A phenylalanine on a beta strand, flanked by valines and ringed by polar and charged side chains, marked the binding site on proteasome assembly chaperone 3. All structures and binding effects described here were computed, and none was measured.

Target sequence: MAASVDDTRSKFPVSTNQVAYEVNGIPSEIVVSQFTDKLFIVVTQYKKIGTVLQINKEVILDEMQQASTVYNIKVLLGKDEPLTHVIAKNLTSEINTNKQIILTVALKDSSPQTVKILKSLIKDCVC

Starting minibinder, 94 residues: GISEKTLEEILKKGKEWGIDNFLGDFELSEEIKERIRNIAEKYGITNPLEVFASLLAEILLEGEEDLNNPALREARRKAYKREMLRIFRRVLRQ

The predicted pose of the binder on its target:
């Protein structure tokens, strides 16, 4: 059976997982979509898209063959502040992917406790 | 082409939808403004949700330079835009 001429349409499906959960009394929504070579993540407590960031994780080896992870974070839309980078790094720190991450963040509560919970929920949504 | 007034309206709606709304004083880089203008002109769209969905679709497509076939690349772009619109509509719904 040959593949159909519409393979691009049938194989383009973005695999999307989503969860809605109340985190410390605040309704929160997480959407994770797998694109061809990008992982797209929405985290919102606001029913808004929020700040849009581009995140690359690179594993580098030093001369001693010790691995370290370097985060390259660029704010594409929104205010570029140090706290924004810290939150983005923390939210994505447990994701095991070689894909570039495009993250949108709209939080009412950016406390470490809330970020820890959201980080875990994001990990569970990344299949 | 797309007028400066139309571009300002697109950016204003983007702020209202919270792409940059909770920041108060927010300045888009000139690079991003130019990308938005180019998308609106290239595809003939002035609906801000569709413009921003198209912007995200192009960002998601960046680096997929293994596509020499323009029709295949365009089909993939349309699929990415469709999914981005679905996500935006879900997230922005009350």
């Amino acid at each position: 059976m040959a593949a159909s001429v519409d393979d691009t349409r049938s194989k383009f499906p973005v695999s999307t997982n989503q969860v809605a959960y109340e985190v410390n009394g605040i309704p929160s929504e997480i959407v994770v979509s797998q694109f061809t070579d990008k992982l797209f993540i929405v985290v919102t407590q606001y029913k808004k898209i929020g700040t849009v960031l581009q995140i690359n994780k690179e594993v580098i080896l030093d001369e001693m063959q010790q691995a370290s992870t370097v985060y390259n974070i660029k704010v594409l839309l929104g205010k570029d502040e140090p706290l924004t980078h810290v939150i983005a790094k923390n939210l994505t720190s447990e994701i095991n992917t070689n894909k570039q991450i495009i993250l949108t963040v709209a939080l009412k509560d950016s406390s470490p406790q809330t970020v820890k919970i959201l980080k875990s929920l994001i990990k569970d949504c990344v299949c | 082409g797309i007028s400066e007034k139309t571009l300002e309206e697109i950016l204003k709606k983007g702020k209202e939808w919270g792409i940059d709304n909770f920041l108060g004083d927010f300045e888009l880089s000139e690079e991003i403004k130019e990308r938005i203008r180019n998308i609106a002109e290239k595809y003939g769209i002035t609906n801000p949700l569709e413009v921003f969905a198209s912007l995200l679709a192009e960002i998601l497509l960046e680096g997929e330079e293994d596509l020499n076939n323009p029709a295949l690349r365009e089909a993939r772009r349309k699929a990415y835009k469709r999914e981005m619109l679905r996500i935006f509509r879900r997230v922005l719904r009350q």

Each mutant was made from the best binder so far, called the template. Residues belong to the binder unless assigned to the target.

First came D25→M + R90→K, which hurt predicted binding. On helix 4, K90 kept arginine's hydrogen bond to target Q18 but lost the salt bridge to target E29, perhaps through shorter reach. Loop residue 25 lost only a glancing contact with target K79.

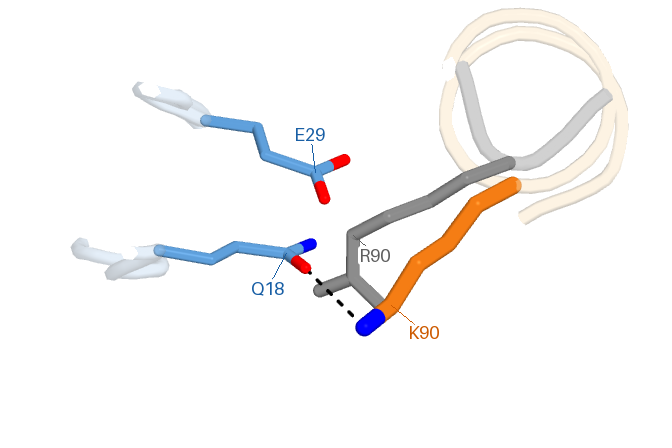
R90→K beside target Q18 and E29, with the old side chain gray, the new one orange and target residues blue. These views use one predicted model apiece and draw its polar contacts as dashes; the text goes by what most predictions agree on, which may be fewer bonds.

The E64→R + A79→Q mutant probably bound about as strongly as the template, which was retained. Loop residue R64 removed a like-charge pairing with target D37 but formed no salt bridge, while Q79 on helix 4 rested against target F12 as alanine had.

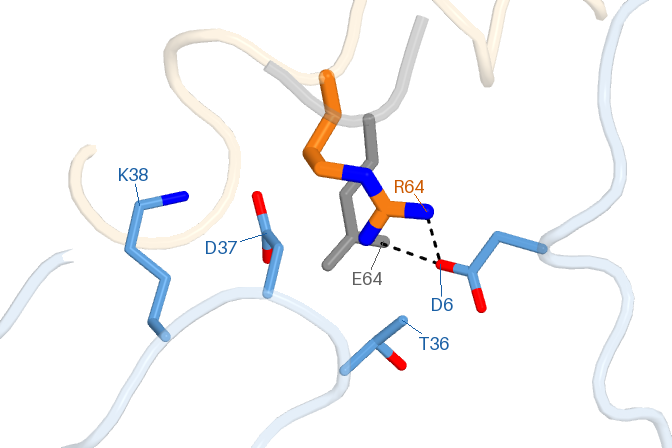
E64→R near target T36, D37 and K38.

The predicted interaction of Y80→K + I87→E was far weaker than the template's, with no reliable placement on the target. On helix 4, Y80 had touched target F35 and hydrogen-bonded to target T36, while I87 had covered target V31 and F40. Burying charges against this nonpolar surface was presumably costly.

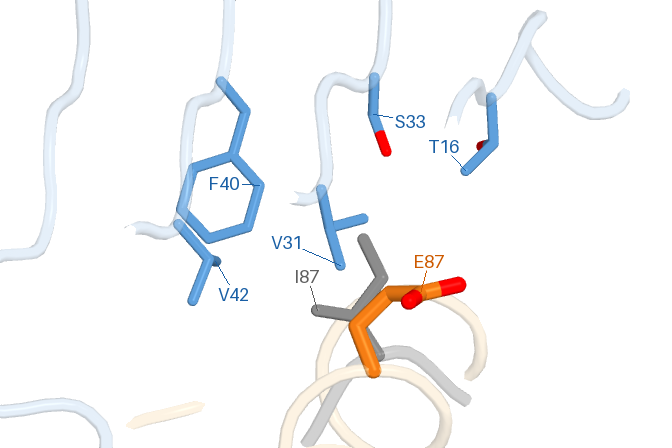
I87→E among target V31, F40 and V42.

The model said L56→F + E83→Q strengthened the interface, and this mutant became the template. On helix 3, leucine had only grazed the surface, whereas the larger ring lay against target F40, V52 and L77. Q83 on helix 4 kept glutamate's contacts with target V14 and F35 and its hydrogen bond to target T16. Fuller packing, removal of a charge, or both could explain the gain.

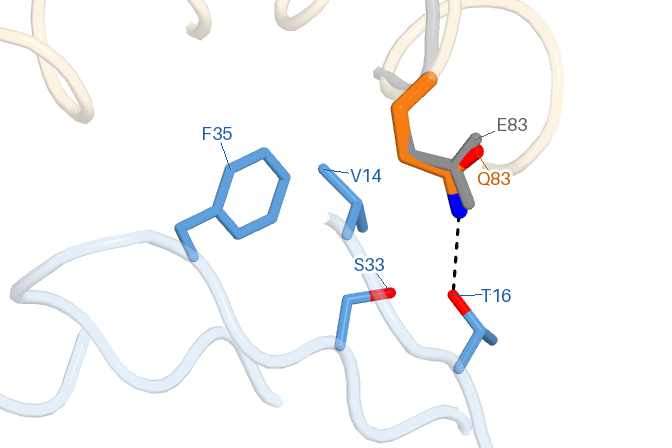
E83→Q beside target V14, T16 and F35.

Next, L60→A + E62→L + L72→F was examined, and predicted binding was diminished. Alanine on helix 3 gave up leucine's contacts with target F35, K38 and F40, touching target I102 instead. Both it and loop residue 62 lost backbone hydrogen bonds to target K38. Position 72 made no lasting contact either way.

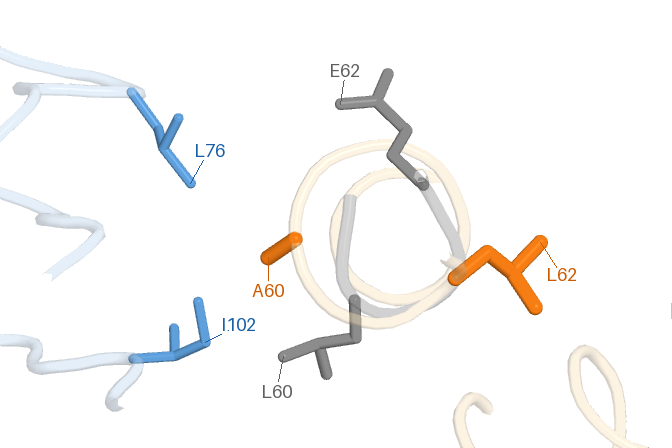
L60→A + E62→L near target L76 and I102, with the old binder laid onto the new pose.

Then came F56→L + L60→F + M84→L, which hurt modelled binding. Position 56 lost target V52 and L77, and E62 lost its backbone hydrogen bond to target K38. New contacts, from F60 to target I102 and from L84 to target F35, apparently did not compensate.

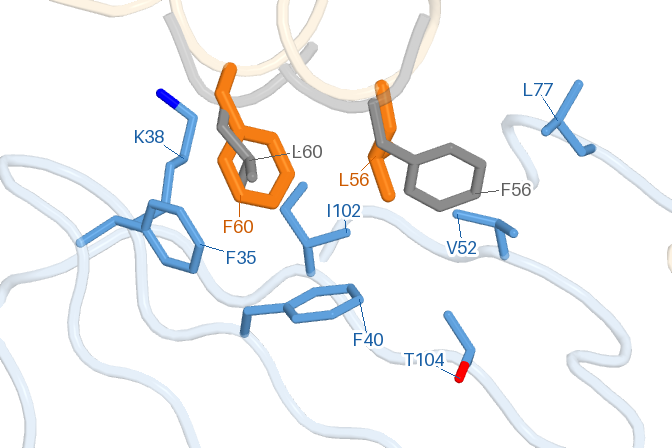
L60→F + F56→L among target F35, F40, V52 and L77.

The G18→H + F26→N mutant probably bound about as well as the template and was not kept. Loop residue 18 lost its backbone hydrogen bond to target G50, but N26 bonded to that same target backbone. The binder shifted and F22 paired with the backbone of target I49, suggesting that one loop attachment had replaced another.

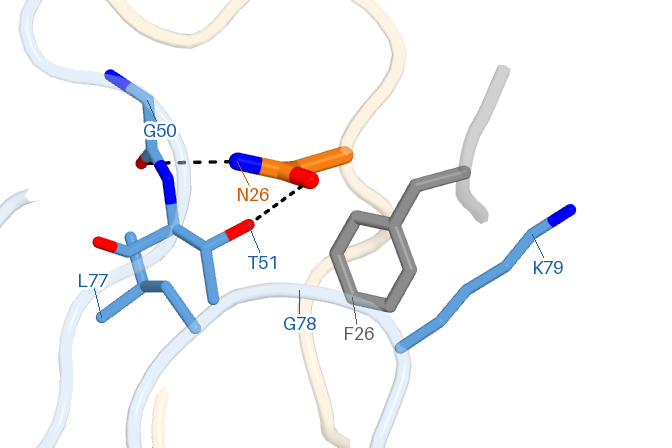
F26→N beside target G50 and G78.

The computed interaction of Q83→A + M84→Q + V91→T lost a great deal of strength, and no dependable pose emerged. These helix 4 mutations removed the side chain bonded to target T16 and put polar groups where M84 had met target F40 and V91 had met target V42 and I49. Their separate costs were unresolved.

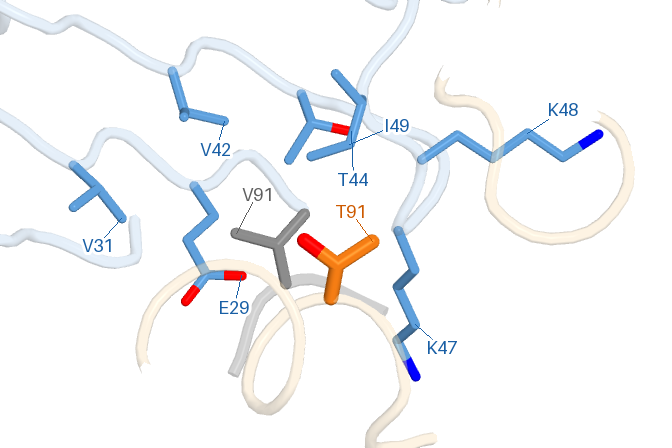
V91→T near target V42 and I49, with the mutant laid onto the template's pose.

According to the model, I32→L + M84→F greatly weakened the interface. L32 on helix 2 still touched target L77, and F84 still touched target F40, so their own contacts did not explain the drop. The rigid ring may have crowded its neighbors, since L60 left target F35, and E62 and Y80 each lost a hydrogen bond.

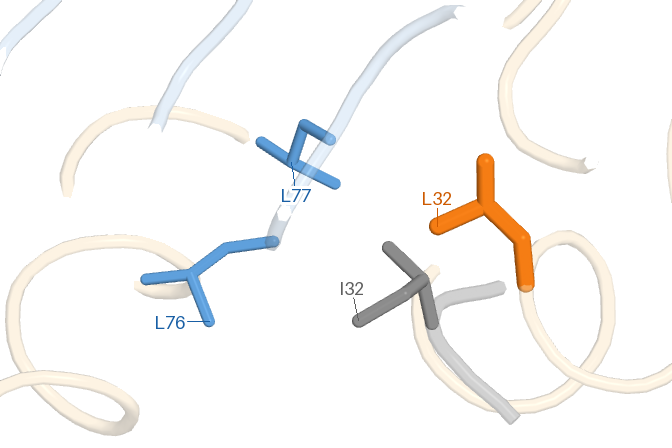
I32→L beside target L76 and L77.

When I87→L + R90→Y + V91→F was examined, predicted binding fell. L87 exchanged target V31 for target I49, Y90 replaced the salt bridge to target E29 with a hydrogen bond, and F91 reached target T44 and K47. The binder shifted, possibly to accommodate the bulk, and backbone pairing with target I49 and G50 passed from W17 and G18 to F22.

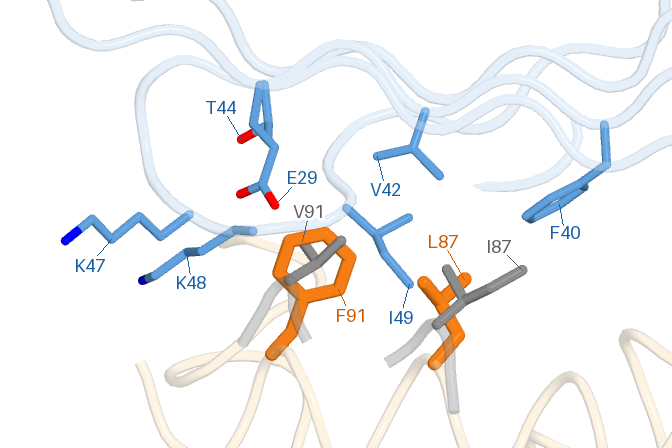
V91→F + I87→L among target F40, V42, T44 and I49.

Next came E16→D + E62→N + F88→H, which badly hurt predicted binding. E16 on helix 1 had scarcely touched the target, and N62 kept the backbone bond to target K38. The more polar H88 on helix 4 lost target I49, a plausible cause, though the pose also moved and G18 released target G50.

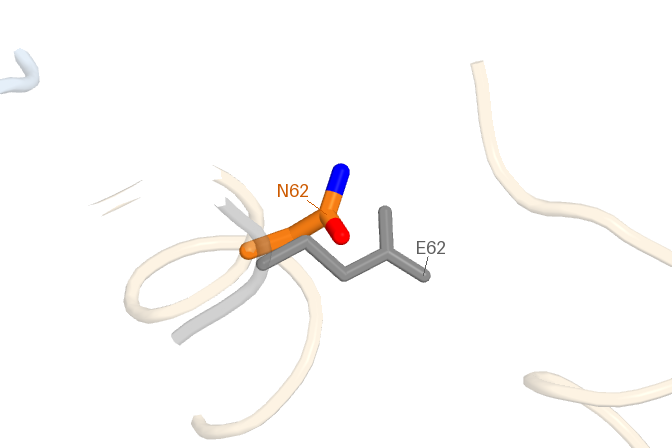
E62→N, with no target residue close enough to be drawn.

The F56→K + I59→Y + L72→V mutant probably bound far less strongly, and it could not be placed with confidence. Lysine put a charge where F56 had met target F40, V52 and L77, while tyrosine added bulk where I59 had met target I102. Either could have unseated helix 3, whereas L72 had lacked a stable partner.

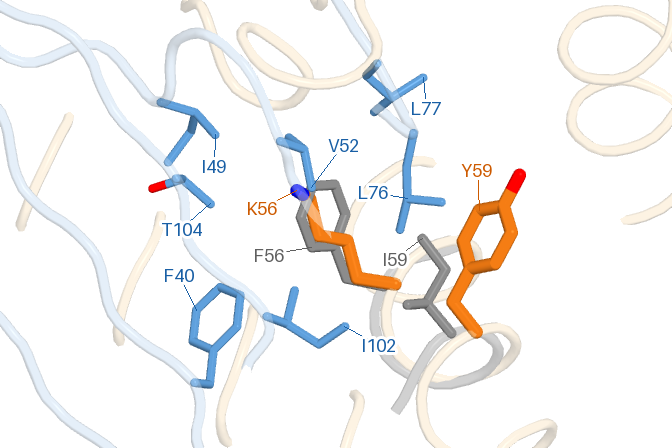
F56→K + I59→Y near target F40, V52, L77 and I102, with the mutant laid onto the template's pose.

The modelled interaction of F26→Y + I87→L + R90→A lost strength against the template. Y26 gained target K79 and L87 added target V42, but alanine gave up all of arginine's contacts with target Q18 and E29. Vacating that polar patch seemed the likeliest cost.

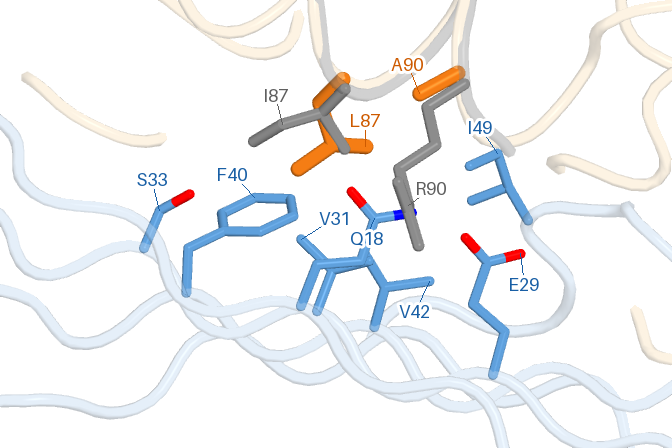
I87→L + R90→A near target Q18, E29, V31 and F40.

The model said F22→L + L72→M + Q83→M weakened the interface. Loop residue 22 lost its hold on target I87 and L107, and position 72 stayed disengaged. M83 lay against target P13, V14 and F35 but did not replace glutamine's hydrogen bond to target T16. Either loss might have mattered.

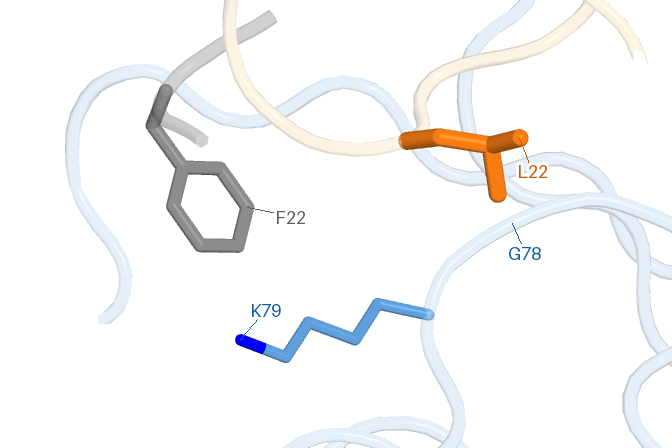
F22→L near target G78 and K79, with the old binder laid onto the new pose.

When F22→D + L61→V + R90→Y was examined, predicted binding was enhanced, and this mutant became the template. Y90 traded arginine's hydrogen bond and salt bridge for packing across target Q18, E29 and V31, a strand surface that may suit a flat ring. D22 left target I87 and L107 and merely brushed target K48, while position 61 still only grazed target K38. No single mutation could be credited.

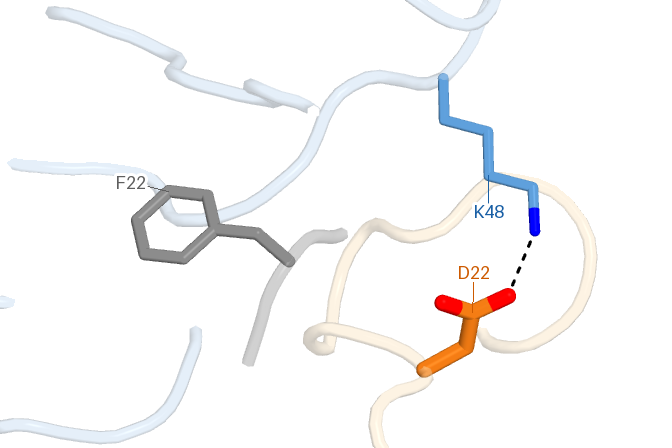
F22→D near target K48, with the old binder laid onto the new pose.

Then came Y80→G + R93→Y, which severely hurt predicted binding. Glycine lost the ring against target F35 and both hydrogen bonds to target T36, and may also have loosened helix 4. In the terminal loop, Y93 lost arginine's salt bridge to target E29.

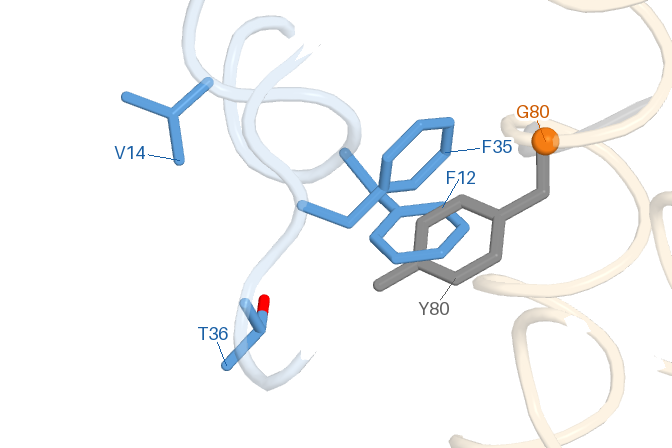
Y80→G beside target F12, F35 and T36.

The A79→Q + Y90→R mutant probably bound about as strongly as the template, which stayed in place. Q79 lost target F12, while R90 regained its hydrogen bond to target Q18 without the salt bridge to target E29. This cast doubt on tyrosine alone explaining the earlier gain.

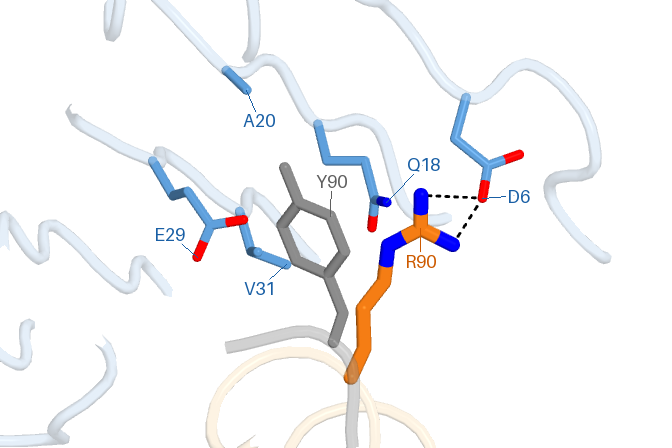
Y90→R beside target Q18, E29 and V31.

The predicted interaction of G63→R + V91→L + R93→H was weaker than the template's. Loop residue R63 only skimmed the target. L91 kept target V42 but lost target I49, H93 lost the salt bridge to target E29, and L92 left target K48 and I49, suggesting that the end of helix 4 fitted less well.

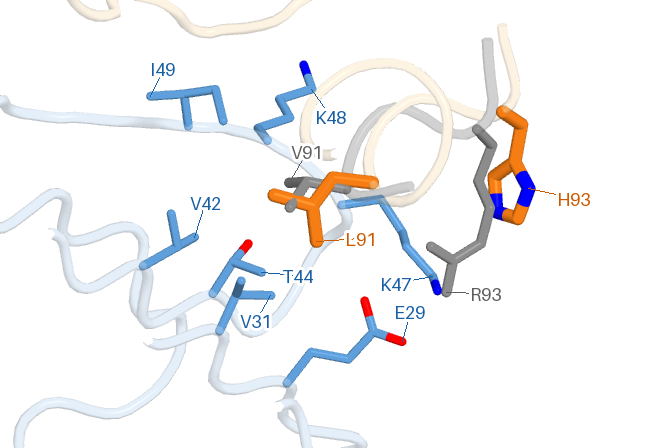
V91→L + R93→H near target E29, V42, K47 and I49.

The best design carried F22→D + L56→F + L61→V + E83→Q + R90→Y and was predicted to bind far better than the starting binder.

Final sequence: GISEKTLEEILKKGKEWGIDNDLGDFELSEEIKERIRNIAEKYGITNPLEVFASLFAEILVEGEEDLNNPALREARRKAYKRQMLRIFRYVLRQ

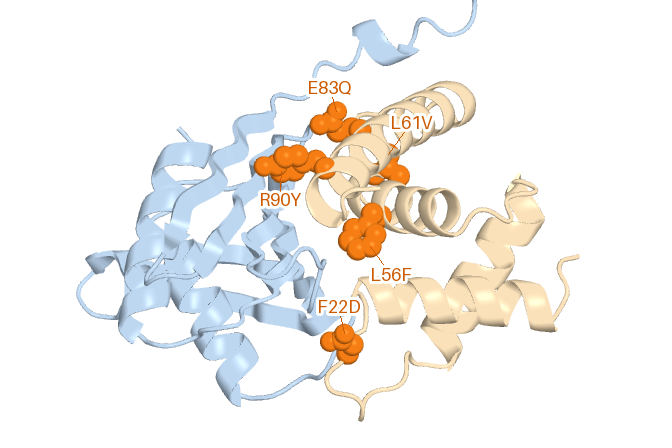
The final complex, with the target pale blue, the binder pale orange and side chains that differ from the start as orange spheres.

The predictions favored a nonpolar core from helices 3 and 4, with F56, L60, M84 and I87 around target F40, I59 against target I102, and F88 and a compact V91 against target I49. Around that core they favored tyrosine at 80 for target F35 and T36, a hydrogen-bonding glutamine at 83 for target T16, tyrosine or arginine at 90 for target Q18, and arginine at 93 for target E29. Backbone hydrogen bonds to target K38, I49 and G50 held the edges, while positions 18, 26, 64 and 79 tolerated some change.

Because mutations always came in groups, these preferences remained inferences. The predictions argued against charged or polar side chains in the core, against trimming positions 60, 80 or 90 to alanine or glycine, and against extra bulk at 84 or 91.